Researcher: The target is mitochondrial cytochrome c oxidase assembly factor 4 homolog, from Ecdysozoa, possibly just one domain of it. The site is mostly helical, and the binder is a nanobody.

Target sequence: MSADPHRRARVTRDEDEDEEEDPVEAMIAKTGCLEKHYAIQFCMADHKDWRKCQEQVKDFQHCITEHNKKKYQ

Starting nanobody: EVKLVESGGGLVQPGGSLRLSCAASGFVFDIFIMGWYRQTPGKQRDLVADITSYGSTNYGDSVKGRFTISRDNTKNTVYLQMNSLKPEDTAVYYCAAALVKGMPPIYWGQGTQVTVSS

A model of the two together, with the target as the first chain:
Amino acid sequence: MSADPHRRARVTRDEDEDEEEDPVEAMIAKTGCLEKHYAIQFCMADHKDWRKCQEQVKDFQHCITEHNKKKYQ
Amino acid sequence: EVKLVESGGGLVQPGGSLRLSCAASGFVFDIFIMGWYRQTPGKQRDLVADITSYGSTNYGDSVKGRFTISRDNTKNTVYLQMNSLKPEDTAVYYCAAALVKGMPPIYWGQGTQVTVSS
Repeated sequence: MSADPHRRARVTRDEDEDEEEDPVEAMIAKTGCLEKHYAIQFCMADHKDWRKCQEQVKDFQHCITEHNKKKYQ
Repeated sequence: EVKLVESGGGLVQPGGSLRLSCAASGFVFDIFIMGWYRQTPGKQRDLVADITSYGSTNYGDSVKGRFTISRDNTKNTVYLQMNSLKPEDTAVYYCAAALVKGMPPIYWGQGTQVTVSS
């Protein structure tokens, strides 16, 4: 399985001007759950079948619900 | 405690309009996909409309063109404007919050009754 070796990020210095961070991802990052959000995206890119990504979805949802409990009591 | 509190339901004549509101608290509202679902007795809850964090909307086929979903992130509120109401729109309407598009909501309101009848 030789997955495509990573492609370089598309980022260059000239493209870093205020081309923004995704504001939703920034908010997810503040919850501490961003890696789990990305895990869903990676799983979906690999499998293209949400049934195969249920574990990642549950993990992300658990992470967010635990954050909500702490922040909002 | 997560709370989703629906309001604006009631009795209306065919052809009339109602505006539903859902006040949310207890979770990071801005990262959720907010939606309205409806249910008649003995049937599953059907998606009426949802709206992503970015403002992108999706509608059930039977309501497209008559209903409009919107959200106000500064007030943690989602709305459903319902125009040209028909008897078949009679249902309990639930506000709901999901984290992942295409997946079931994880938070639900208690519902508000909408009845369209002469």

Modeller: The structures are computed, and every effect on binding is judged from a prediction model's assessment of the interface, with nothing measured. Numbering runs sequentially along each chain, without an antibody scheme. Each step is compared with the parent, the best design so far.

Researcher: What does binder Ile31 to Met do? In CDR1, the isoleucine rests against target Val24, Met27, Ile28 and Ile64.

Modeller: The model makes this variant less likely to bind, so the parent stays. It yields no reliable pose, but a long, flexible methionine may fit this hydrophobic patch less well than a compact, branched residue.

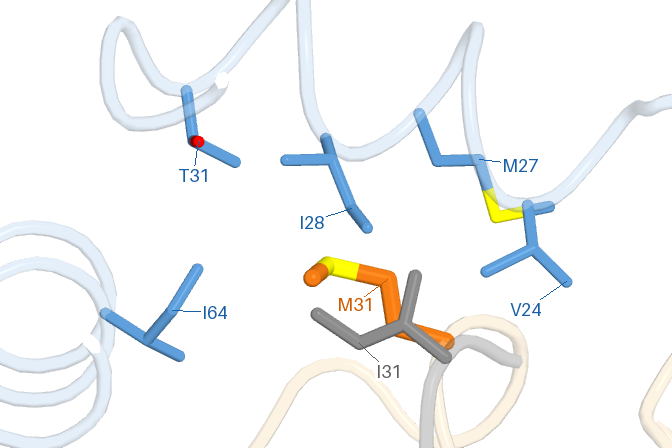
Ile31 to Met near target Val24, Met27, Ile28 and Ile64, with the old side chain gray, the new one orange and target residues blue. Each close-up shows one of several predicted models, with close polar atoms joined by dashes; only those that persist from model to model count as bonds in the text.

Researcher: And neighbouring Asp30 to Leu? The aspartate lies against target Met27.

Modeller: That design is more likely to bind, by the model, and becomes the parent. Leu30 touches target Val24 as well as Met27, and binder Val28 now reaches Met27 too. A nonpolar side chain probably suits this greasy surface better than a charge.

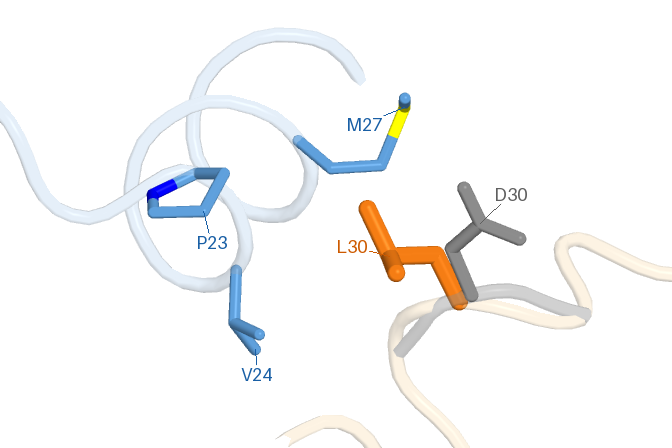
Asp30 to Leu, with target Pro23, Val24 and Met27.

Researcher: With Leu30 in place, what about Ile31 to Met? The isoleucine still meets target Val24, Met27, Ile28 and Ile64.

Modeller: Binding is predicted to be far less likely, and Ile31 stays. Again there is no dependable pose; Leu30 apparently does nothing to accommodate methionine next door.

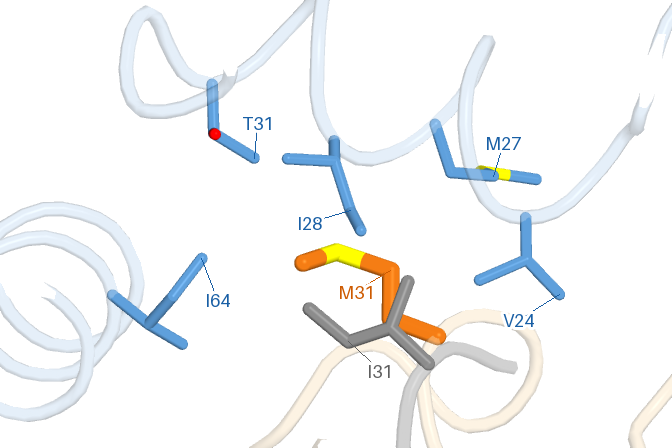
Ile31 to Met, with target Val24, Met27, Ile28 and Ile64.

Researcher: In CDR3, Lys101 has no consistent target contact. What happens with Lys101 to Arg?

Modeller: The modelled chance of binding hardly moves, so the parent is kept. Arg101 grazes target Trp50, while binder Val28 loses its backbone hydrogen bond to target Asn68. Exchanging positive residues probably matters little at such a peripheral position.

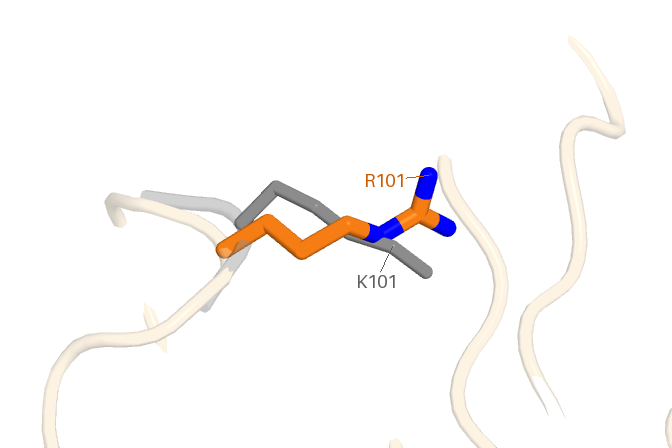
Lys101 to Arg, with no target residue near enough to draw.

Researcher: Binder Tyr107 hydrogen-bonds to target Asn68. How does Tyr107 to Gln fare?

Modeller: By the model, it is much less likely to bind, and tyrosine is retained. The variant cannot be placed with confidence. Glutamine can also form hydrogen bonds, so the ring's reach or bulk may be what matters.

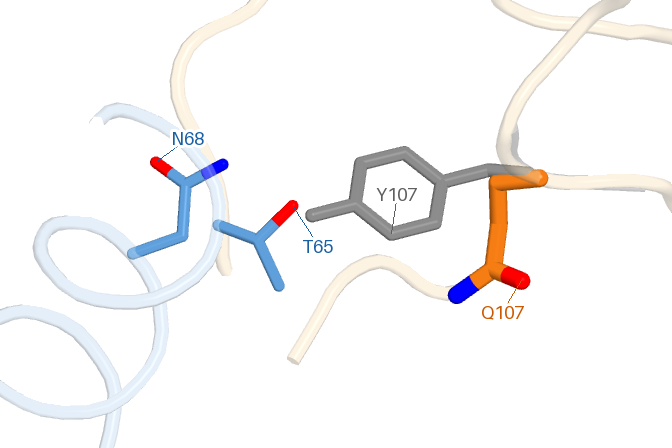
Tyr107 to Gln, laid onto the parent's pose, with target Thr65 and Asn68.

Researcher: What about Phe27 to Trp in CDR1, where the phenylalanine leans on target Asn68?

Modeller: Predicted binding becomes far less likely, so Phe27 stays. There is no trustworthy pose to inspect, but the larger ring might crowd the interface or distort the loop.

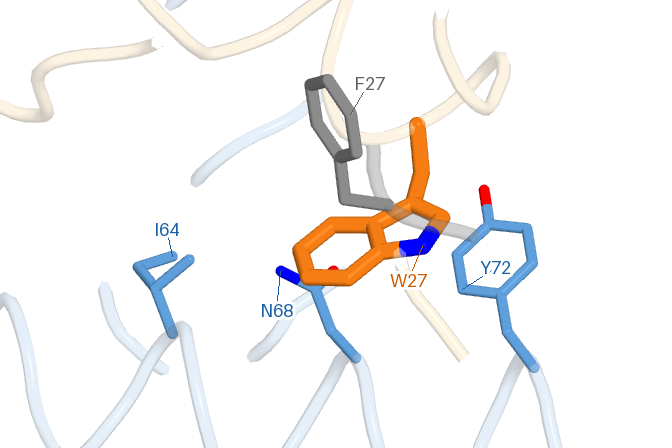
Phe27 to Trp, laid onto the parent's pose, with target Ile64, Asn68 and Tyr72.

Researcher: Take binder Ile31 to Leu, at the position touching target Val24, Met27, Ile28 and Ile64. What follows?

Modeller: The model rates it far less likely to bind, and the parent stands. Leu31 loses Val24 while keeping the other contacts. Binder Leu30 also comes off target Met27, and binder Leu99 off target Phe60. Leucine matches isoleucine in size but branches farther from the backbone. Together with the methionine results, this suggests that the patch selects for shape as well as hydrophobicity.

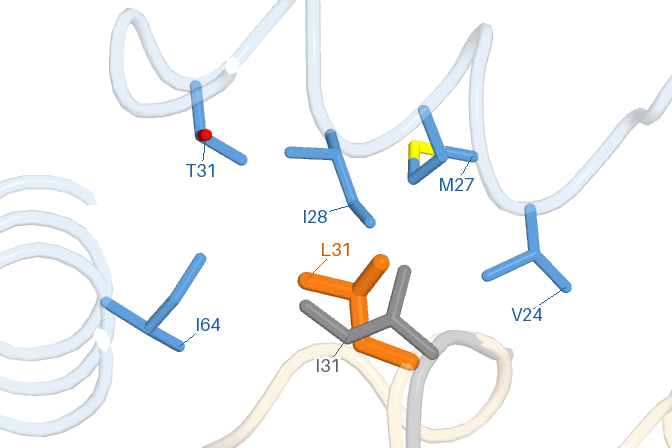
Ile31 to Leu, with target Val24, Met27, Ile28 and Ile64.

Researcher: In CDR1, Val28 touches target Met27 and makes a backbone hydrogen bond to Asn68. What does Val28 to Ile give?

Modeller: A design more likely to bind, according to the model, and it is the new parent. Binder Ile28 stays against Met27, while the backbone bond to Asn68 now comes from binder Gly26. Binder Phe32 loses contact with target Ile64. The extra methyl group may settle the loop into a more favorable position.

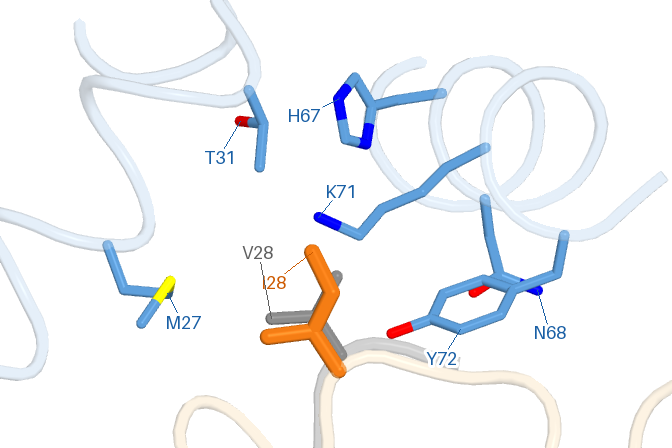
Val28 to Ile, with target Met27, Thr31, His67 and Asn68.

Researcher: In CDR2, Tyr54 hydrogen-bonds to Asp22, in a target loop, and lies against both Asp22 and Val24. What of Tyr54 to Arg?

Modeller: It comes out about as likely to bind in the model, so tyrosine stays. Arg54 forms a salt bridge with Asp22 and still touches Val24. The charge pair may simply compensate for the tyrosine's interactions.

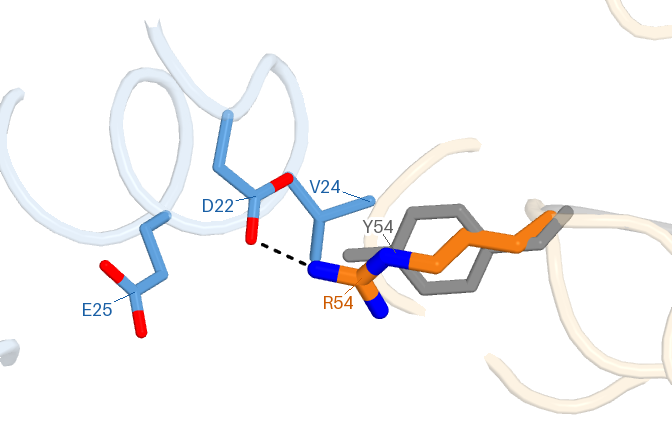
Tyr54 to Arg, with target Asp22, Val24 and Glu25.

Researcher: And Met103 to Val in CDR3? In the parent, the methionine contacts target Val57.

Modeller: This step raises the predicted likelihood of binding and is carried forward. Val103 sits against target Trp50 and Val57. Binder Gly102 gains a backbone hydrogen bond to Trp50, and binder Pro104 settles against that same residue. Binder Val100 trades target Val57 for Ile40. The shorter side chain plausibly lets the whole loop fit closer around the tryptophan.

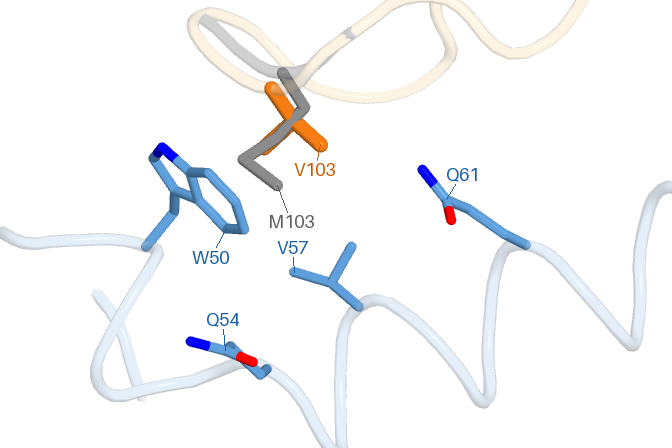
Met103 to Val, with target Trp50, Gln54, Val57 and Gln61.

Researcher: Binder Gly26, in CDR1, has that backbone hydrogen bond to target Asn68. What does Gly26 to Pro do?

Modeller: Binding becomes much less likely, by the model, and glycine is kept. No reliable pose emerges. Proline lacks a backbone amide hydrogen and restricts backbone angles, either of which could disrupt this part of the loop.

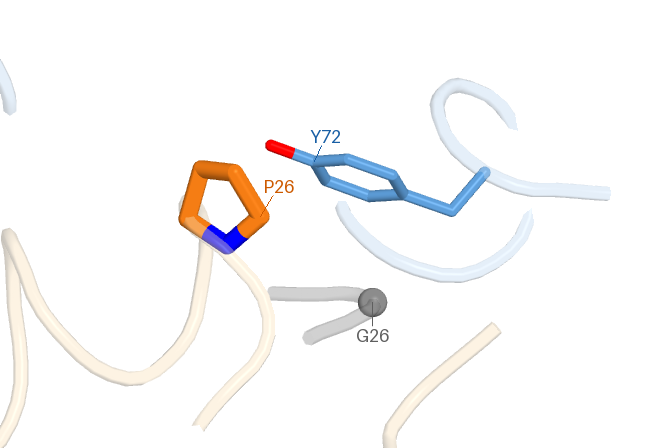
Gly26 to Pro, laid onto the parent's pose, with target Tyr72.

Researcher: How about binder Val103 to Asp, where valine touches target Trp50 and Val57?

Modeller: The model finds that variant far less likely to bind, so Val103 remains. Its placement is uncertain, but burying a carboxylate against these nonpolar residues would probably cost it its water with little in return.

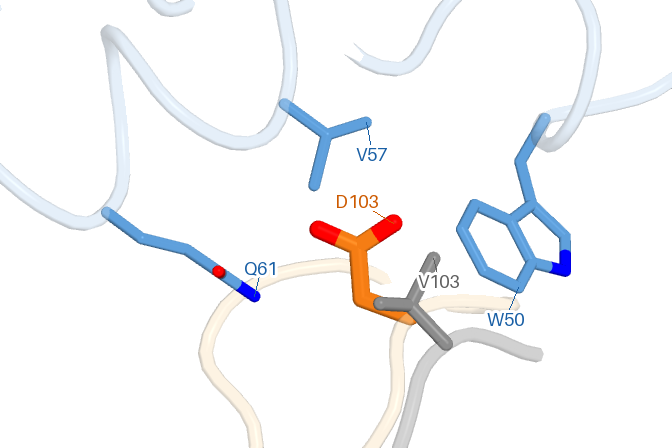
Val103 to Asp, laid onto the parent's pose, with target Trp50, Val57 and Gln61.

Researcher: Back at binder Tyr54, with its hydrogen bond to target Asp22 and contact with Val24, what about Tyr54 to Lys?

Modeller: The predicted likelihood of binding is essentially unchanged, and so the parent stays. Lys54 makes a salt bridge to Asp22 but leaves Val24. As with arginine, the charge pair seems to bring no net benefit, perhaps because water competes for it.

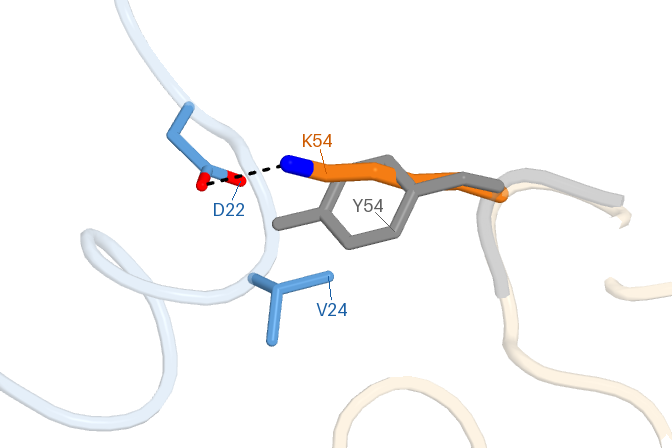
Tyr54 to Lys, with target Asp22 and Val24.

Researcher: And Tyr54 to Asn, starting from those same contacts with target Asp22 and Val24?

Modeller: Neither more nor less likely to bind, by the model, and it is not adopted. Asn54 has no persistent target contact, while binder Phe27 gains a backbone hydrogen bond to target Tyr72. Since arginine, lysine and asparagine all match tyrosine, position 54 probably contributes little.

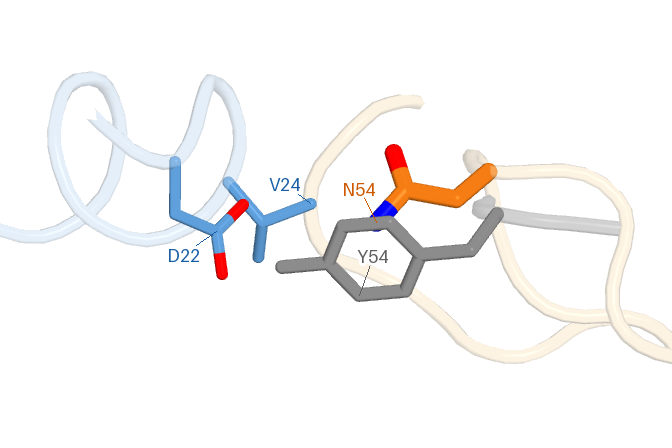
Tyr54 to Asn, with target Asp22 and Val24.

Researcher: Binder Phe27 lightly brushes target Asn68 and Tyr72 in this parent. What happens with Phe27 to Ser?

Modeller: The computed chance of binding falls sharply, and phenylalanine stays. The variant has no dependable pose, and the parent's slight contacts do not explain the drop. Given the tryptophan result, a ring of phenylalanine's size may support the shape of CDR1.

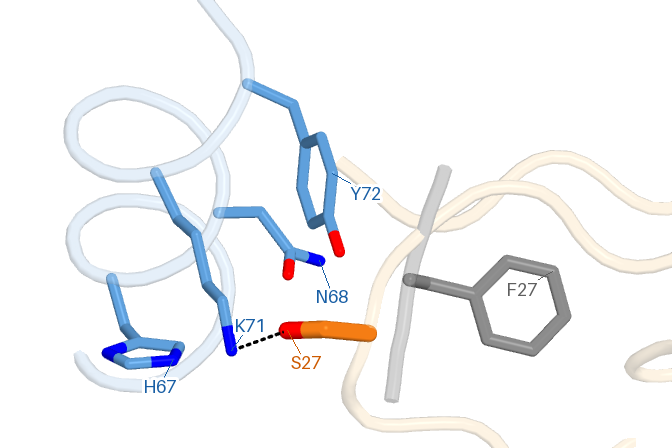
Phe27 to Ser, with target His67, Asn68, Lys71 and Tyr72.

Researcher: In CDR2, Ser53 just grazes target Val24. What does Ser53 to Gly do?

Modeller: The model leaves it roughly as likely to bind, so serine is retained. Gly53 also skims Val24, and binder Gly26 loses its backbone bond to target Asn68. The serine side chain appears dispensable.

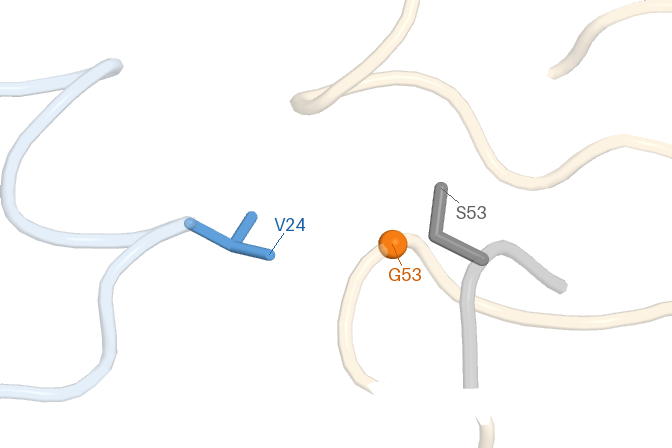
Ser53 to Gly, with target Val24.

Researcher: Which design is best overall?

Modeller: The one combining the substitutions Asp30 to Leu, Val28 to Ile and Met103 to Val. By the model, it is far more likely to bind than the start, and its interface is confidently predicted.

Its sequence: EVKLVESGGGLVQPGGSLRLSCAASGFIFLIFIMGWYRQTPGKQRDLVADITSYGSTNYGDSVKGRFTISRDNTKNTVYLQMNSLKPEDTAVYYCAAALVKGVPPIYWGQGTQVTVSS

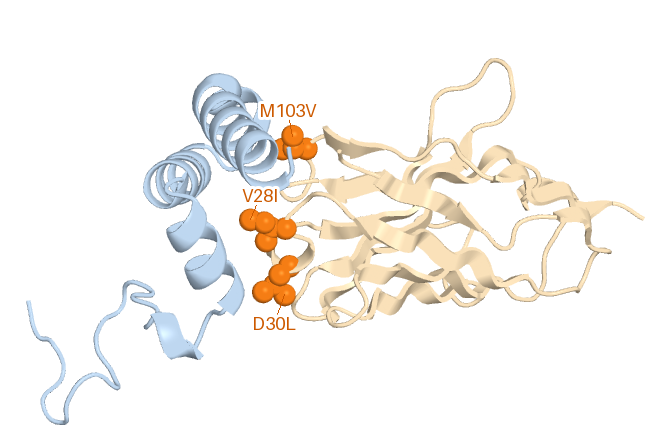
The whole final complex, with the target pale blue, the binder pale orange and side chains that differ from the start as orange spheres.

Researcher: So what does this target want from a binder?

Modeller: The predictions favor well-fitted nonpolar side chains against its helices. In CDR1, that means isoleucine at 31 against target Val24, Met27, Ile28 and Ile64, and isoleucine at 28 against Met27. Binder Phe32 also meets Ile64 in the final prediction. Leucine is preferred to aspartate at 30, although it is not among the final contacts.

In CDR3, they favor a compact valine at 103 against target Trp50 and Val57, with binder Gly102 and Pro104 also engaging Trp50. Binder Leu99, Val100 and Ile106 together cover target Ile40, Phe60, Gln61 and Ile64, though no step tests them.

They also favor keeping binder Gly26, Phe27 and Tyr107 near target Asn68, while binder positions 53, 54 and 101 tolerate the substitutions tried without gaining from them. The choices predicted to hurt, and so to avoid, are proline at 26, tryptophan or serine at 27, methionine or leucine at 31, aspartate at 30 or 103, and glutamine at 107.